The target is a response regulator from Salinarimonas soli.

Target sequence: MTVTVLFVEDDPDLRDVIAYELDLAGFKVLTAGTGEEALEILRERPGAVDWLFTDIRLPGLIDGWRVADEFRFTYPLRPVIFATGAAQERSRDMIESLFMRKPYRASEIVSAFHVLREGWFSCGDDVEALRHIKQRPLGPKLSWAPPGEEPAVAGWKA

Starting binder sequence: MRKLSKKELKKLLKFAVAQKKLGVPIVKQYIEEGASPEEIEEIIDFHEENFERHLKILKEDLQ

This is the structural model for those sequences.
Amino acid sequence: MTVTVLFVEDDPDLRDVIAYELDLAGFKVLTAGTGEEALEILRERPGAVDWLFTDIRLPGLIDGWRVADEFRFTYPLRPVIFATGAAQERSRDMIESLFMRKPYRASEIVSAFHVLREGWFSCGDDVEALRHIKQRPLGPKLSWAPPGEEPAVAGWKA
Amino acid sequence: MRKLSKKELKKLLKFAVAQKKLGVPIVKQYIEEGASPEEIEEIIDFHEENFERHLKILKEDLQ
């Protein structure tokens, strides 16, 4: 079964590259450059979008949170991937949300979608992952200094 | 305060592990492209922090 992705990104060059790469990987891709365009697609094609990927910050009045709210209102268990410059915390939204750090490359998006499509869990994988979590303390090196020094990747800017 | 159903808990675990797994190929790519240690650490921290948030919800519901 072909997974249809709505990919919301305001950079037209990045949008074109990612749509091409995801098509080669066997996904059907719908793209939008604004939140308004994304909402129009969701409303005109009910049920057509299986997964949403969106920047949180979009041009215009509609941000990625609003696009995701519209998508989840109809399909509350379908995955949403947010692109963000920092981790975002919304309590219950974590159940169906994944986050990718900006800036990103097309290869990172394709890798993320492969992880999701390949059924990133079986019963055995779930048990093994839980075992690793409970047996290993998280290292103190993962306690990172405050944000604000994040470099931008020039080829990914609009 | 709503307790998560068993189905929601299993889905949360899948998302938590997916969040962790997403970081692995990305970190490998940054290393291959010569990213600075600071950039690599930021990517690791980002995925680990989001993984921890998924786990926190799971732990709270188990108690």

All structures and binding outcomes here were computed, and none was measured.

## Variant 1: F15Y + P25I

In the binder's first helix, F15 lay against target P79, E96, S97, L98 and W120, and P25 against target S111. F15Y + P25I tightened the predicted hold and became the incumbent, the design to beat. Y15 kept most of the ring's packing, reached target L116 and hydrogen-bonded to the target backbone at V80 and E96, while I25 only grazed the target. The added hydroxyl plausibly helped, though the pose shifted and neither swap was tested alone.

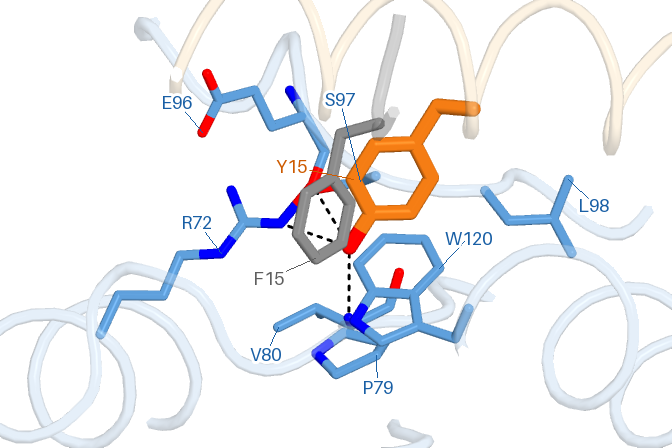
F15Y, with the old side chain gray, the new one orange, and target residues including V80, E96 and W120 blue. In every panel, a dashed line is a polar contact in that particular model; a bond that most other predictions lack is treated as absent in the text.

## Variant 2: A18E + I43E

Binder A18 brushed target L98, V115 and L116, and I43, in the second helix, brushed target R101. A18E + I43E was a probable impairment and was dropped. E43 formed a salt bridge with target R101, but E18 lay against target V115 and binder Y15 lost its bond to target V80. Placing a charge in a hydrophobic patch may have cost more than the bridge repaid.

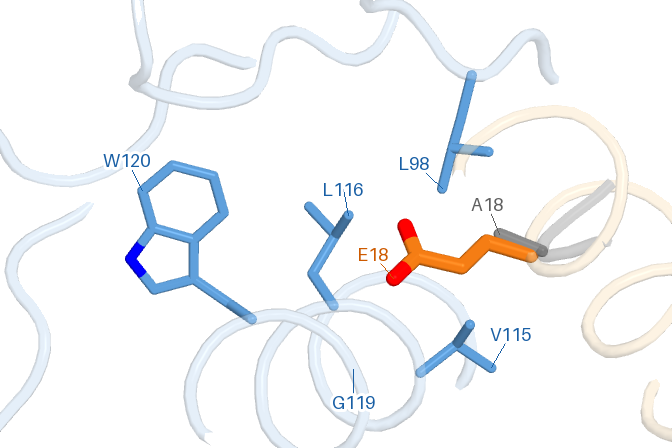
A18E near target L98, V115 and L116, with the old binder overlaid on the new pose.

## Variant 3: Q19N

Binder Q19 rested on target L98 and F99 and hydrogen-bonded to the latter's backbone. Q19N was predicted to be on par with the incumbent, which stayed. The shorter amide lost that bond, but new contacts from binder N50 and H54 to target M94 may have compensated.

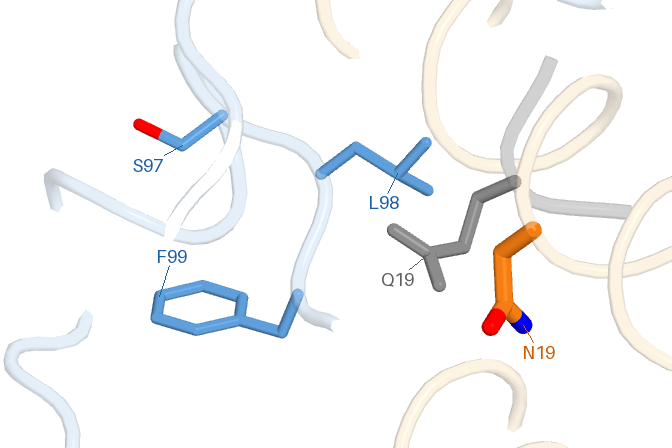
Q19N beside target S97, L98 and F99.

## Variant 4: K10E + K14M + I57N + L62K

Binder K14 touched target W120 and I57 touched target I95, while K10 and L62 had no steady partner. The swaps left the modelled hold as it was and were not kept. M14 met target G119, W120 and C123, and N57 stayed on target I95. Gains and losses in the shifted pose seemingly balanced.

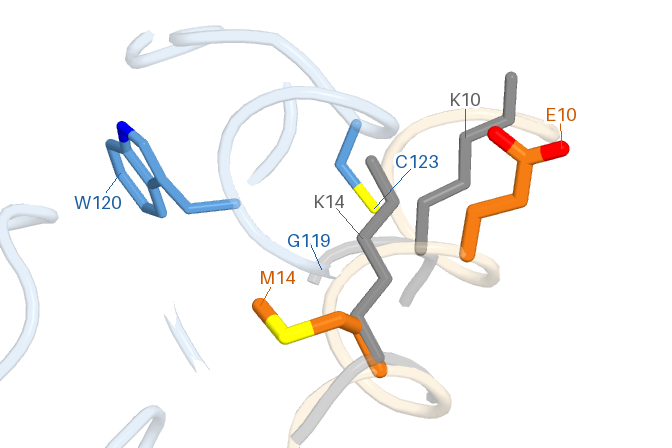
K14M and K10E with target G119, W120 and C123, the old binder overlaid on the new pose.

## Variant 5: L55D + K56R + K59I + E60V

None of these second-helix residues had a lasting target contact. Together the swaps were a probable impairment, and a large one, so the incumbent stayed. The variant could not be placed reliably, leaving no contacts to explain the loss. Aspartate suits helices poorly, so one possibility is that L55D disturbed the binder's own fold.

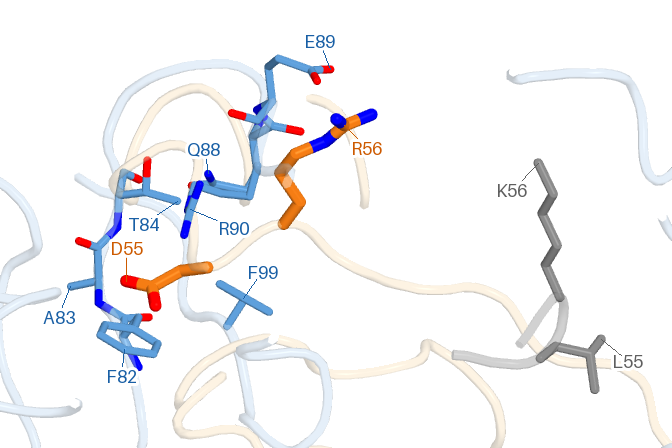
K56R and L55D overlaid on the earlier pose, with target Q88, E89 and R90.

## Variant 6: F46K + K59T

Binder F46 nestled among target T84, F99, M100 and R101, whereas K59 had no regular partner. F46K + K59T was predicted to bind far more poorly and was discarded. No dependable pose emerged. Trading an aromatic ring for a positive charge beside target R101 is the likelier cause, though it was not isolated.

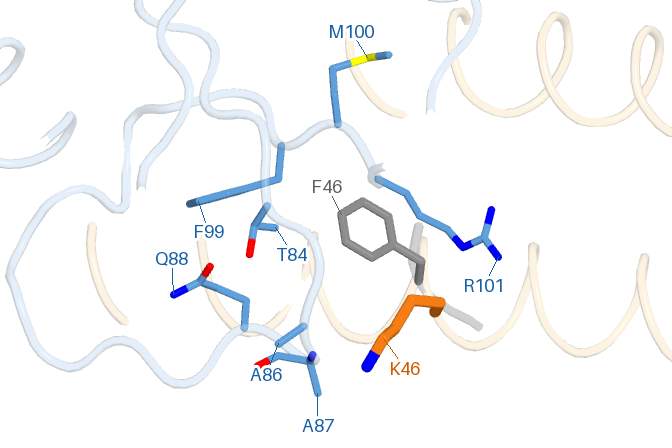
F46K overlaid on the earlier pose, among target T84, F99, M100 and R101.

## Variant 7: M1K + K21D + F46L + K59V

Binder K21 formed a salt bridge with target E118, F46 occupied the patch around target F99, and M1 and K59 had no steady contacts. These swaps left the predicted hold far looser and were rejected. The pose was uncertain. Aspartate might repel target E118 and leucine might underfill the ring's site, but the blame cannot be apportioned.

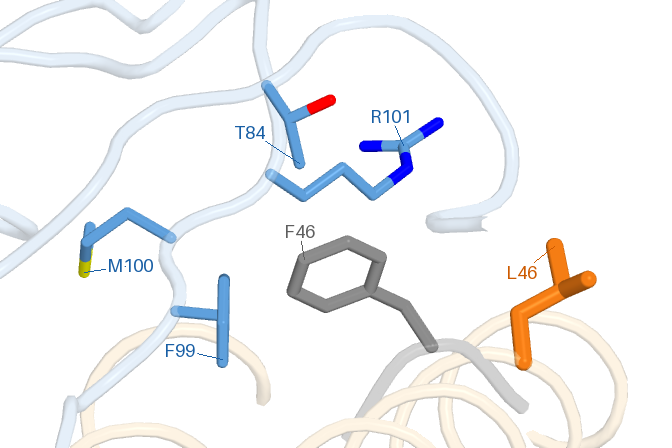
F46L overlaid on the earlier pose, with target T84, F99, M100 and R101.

## Variant 8: K59Q

Binder K59, late in the second helix, made no consistent target contact. K59Q was a probable improvement and became the incumbent. Q59 only skimmed target K134, but the pose shifted, bringing binder L13 onto target D126 and bonding binder K14 to the backbone of target G119. Removing a positive charge near target K134 may have eased this approach.

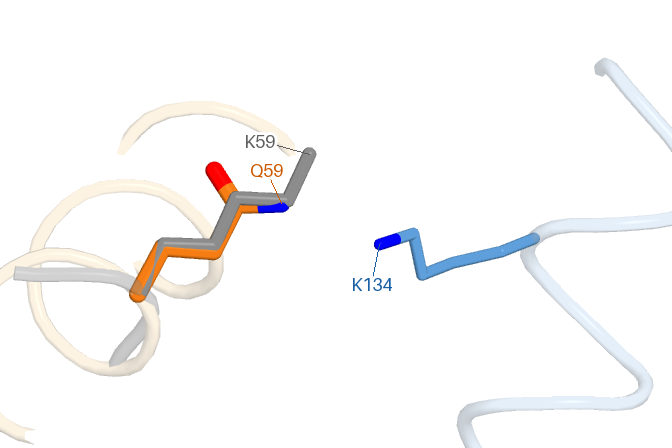
K59Q near target K134, with the old binder overlaid on the new pose.

## Variant 9: K7E + K10I + L22S + I44R

Binder K7 touched target L77, and K10 grazed target D126. Binder L22 lay against target L98, M100, S111 and A112, and I44 against target P140 and W156. The variant was predicted to bind far better and became the incumbent.

I10 now rested on target D126 and S22 on target A112, while E7 and R44 had no steady partners. In the shifted pose, binder A18 reached target L116 and binder K14 bonded to the backbone of target W120 instead of G119. A smaller residue at 22 may have let the helix settle differently, but no single swap can take the credit.

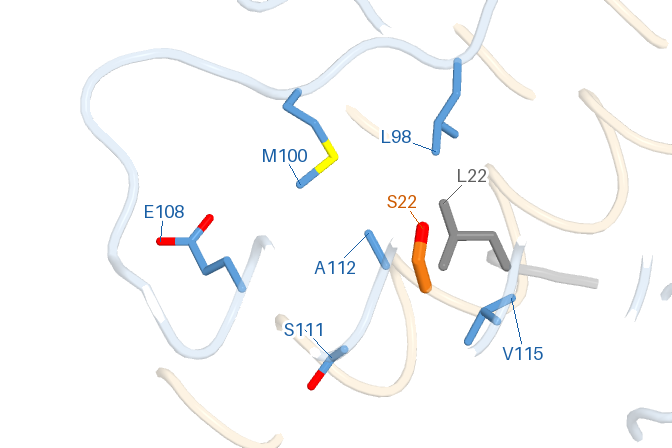
L22S among target L98, M100, S111 and A112.

## Variant 10: L55M

Binder L55 now leaned on target I133. L55M left the computed hold unchanged and was not kept. Methionine preserved that contact and added target R136, suggesting that either hydrophobic side chain serves here.

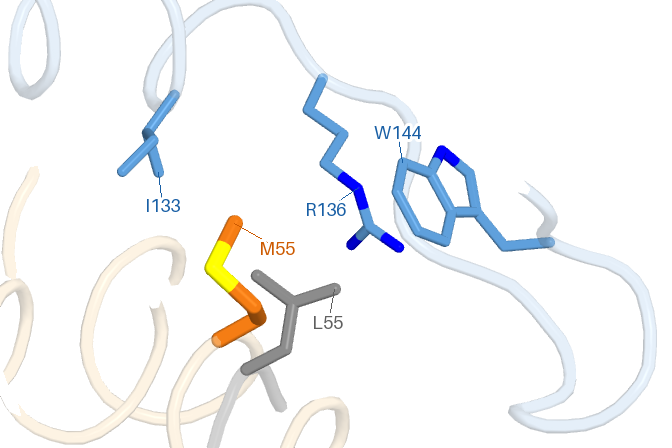
L55M with target I133, R136 and W144.

## Variant 11: K56E

Binder K56 had no stable partner on the target. K56E was a probable wash, and the incumbent stood. E56 found none either, which likely explains why reversing the charge mattered so little.

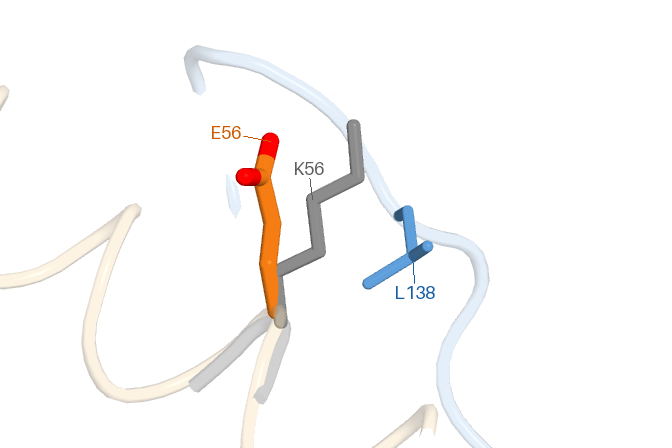
K56E with target L138.

## Variant 12: I26Y + E42D + H54G + L62M

Binder I26 touched target E108, and E42 paired with target R101. Binder H54 bonded to the target backbone at I95 and S97, and L62 lay on target L130 and K134. The variant was expected to bind far more poorly and was dropped. It had no trustworthy pose. Glycine may have weakened the helix, or tyrosine crowded the interface, but any of the swaps could have contributed.

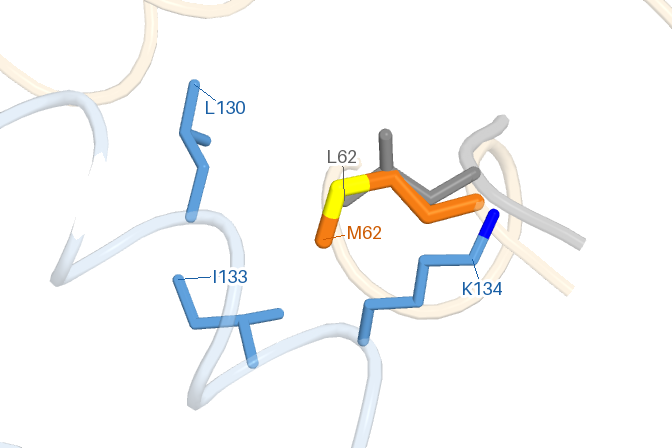
L62M with target L130, I133 and K134.

## Variant 13: L62D

Binder L62 covered target L130 and K134, and its backbone hydrogen-bonded to that lysine. L62D left the predicted hold far looser, so leucine stayed. Although no reliable pose resulted, this lone swap suggests that the site favors nonpolar packing over a short acid, even with a lysine nearby. Variant 4 had tolerated L62K, but that was before this position engaged the target.

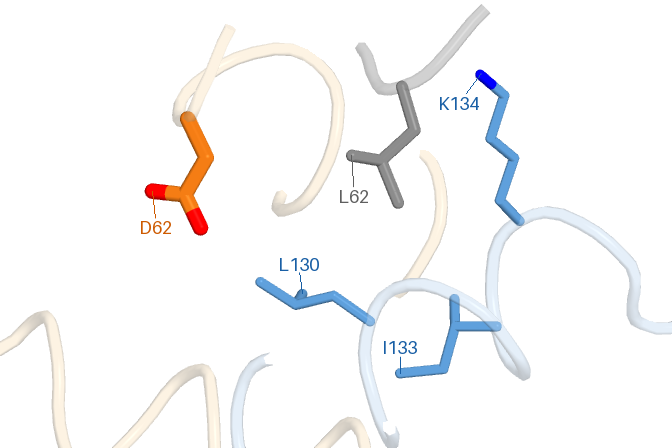
L62D overlaid on the earlier pose, beside target L130, I133 and K134.

## Variant 14: Q29E + H54L

Binder Q29 touched target S107 and hydrogen-bonded to target S111. Binder H54, besides its backbone bonds, contacted target I95 and F99. Q29E + H54L was a probable wash and was set aside. E29 kept the bond to target S111, while L54 retained only packing against target I95, so the histidine's hydrogen bonds appeared dispensable.

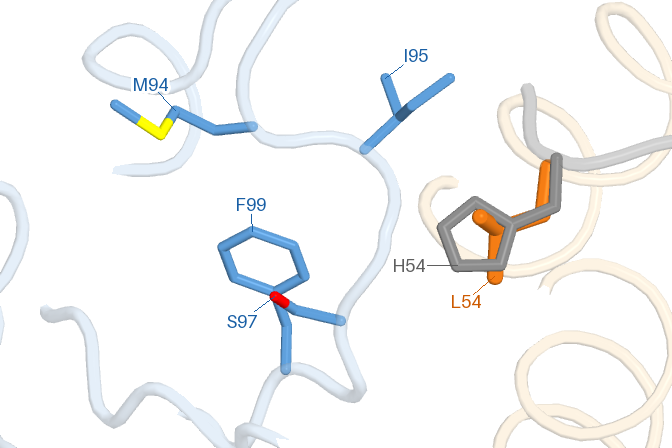
H54L near target M94, I95, S97 and F99.

## Variant 15: L9Q + Q63R

Binder L9 sat against target L130, and the terminal Q63 brushed target K134. L9Q + Q63R was likely on par with the incumbent, which remained. Q9 hardly reached target L130 and R63 had no steady contact. Binder L58 now met target L130, perhaps making up the difference.

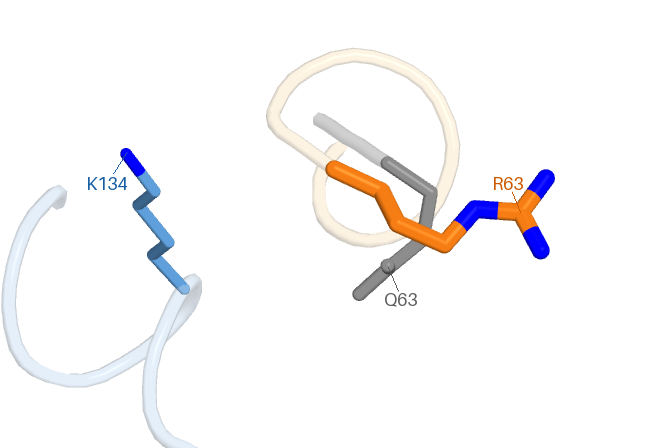
Q63R with target K134.

## Variant 16: V17R + K56E

Neither V17 nor K56 of the binder consistently touched the target. V17R + K56E left the modelled hold as it was and was not adopted. R17 formed a salt bridge with target D126, and E56 grazed target K141. Surface ion pairs often yield little because water competes for both charges, which may apply here.

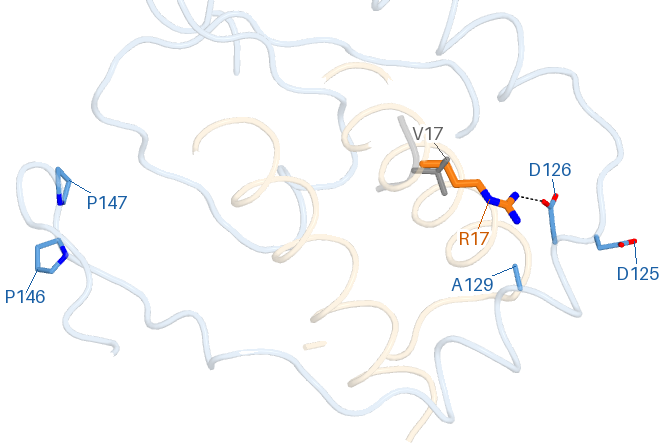
V17R near target D125, D126 and A129.

## Variant 17: E33D

Binder E33 made a salt bridge with target R105. E33D was a probable wash, so glutamate stayed. The shorter acid kept the bridge, suggesting that this position has some slack in reach.

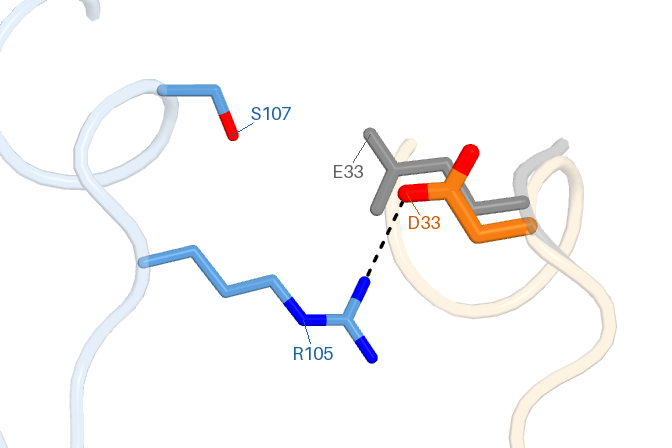
E33D with target R105 and S107.

## Variant 18: E49N + H54L

Binder E49 lacked a steady partner, while H54 bonded to the target backbone at I95 and S97. E49N + H54L was predicted to match the incumbent and was not carried forward. N49 remained unengaged, and L54 only skimmed target I95, E96 and S97. As in variant 14, leucine seemed an adequate substitute, perhaps because it supports a helix.

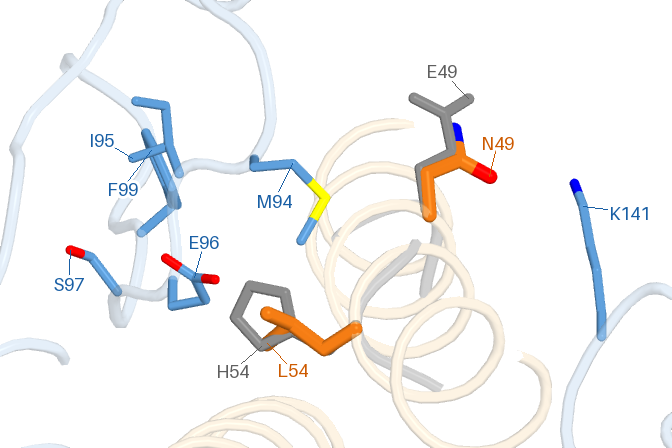
H54L and E49N with target I95, E96, S97 and K141.

## Variant 19: M1D + K14L

Binder M1 had no lasting contact. Binder K14 lay along target W120, bonded to its backbone and formed a salt bridge with target D126. M1D + K14L loosened the predicted hold and was rejected. L14 packed against target G119 and W120 without the polar bonds, D1 stayed unengaged, and the pose shifted. Losing those bonds is a plausible cause, since variant 4 had tolerated K14M before they formed.

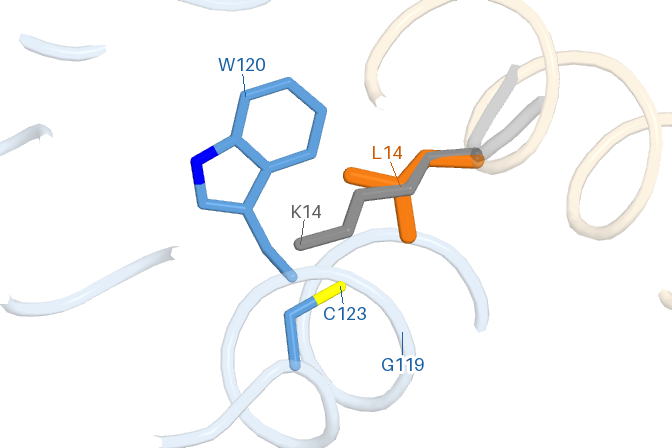
K14L near target G119, W120 and C123, with the old binder overlaid on the new pose.

## What the predictions favor

Variant 9 was the best design, predicted to bind far better than the start. It carried K7E + K10I + F15Y + L22S + P25I + I44R + K59Q.

Final binder sequence: MRKLSKEELIKLLKYAVAQKKSGVIIVKQYIEEGASPEEIEEIRDFHEENFERHLKILQEDLQ

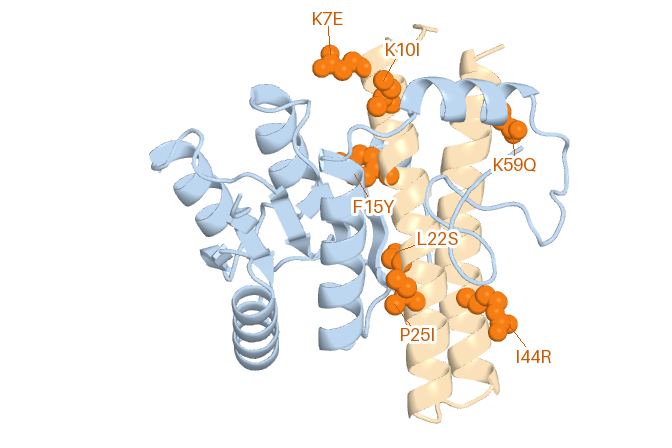
The final complex, with the target pale blue, the binder pale orange and the changed side chains as orange spheres.

The predictions favor two aromatic anchors on the binder: Y15, packing near target L98 and W120 while bonding to the target backbone, and F46, against target T84 and F99 to R101. They also favor lysine at binder position 14 to link target W120 and D126, and small, uncharged residues at 18 and 22, facing target L116 and A112. Evidence for all of these came from combined swaps.

Single swaps support a hydrophobic residue at binder position 55, neutral glutamine at 59 and leucine at 62, along the target stretch from L130 to R136. Binder acids at 33 and 42 complement target R105 and R101, while positions 19, 54 and 56 tolerated some change.

The predictions argue most directly against aspartate at binder position 62. With less certainty, they also disfavor an acid at 18 or 55, glycine at 54, leucine at 14 and loss of the ring at 46.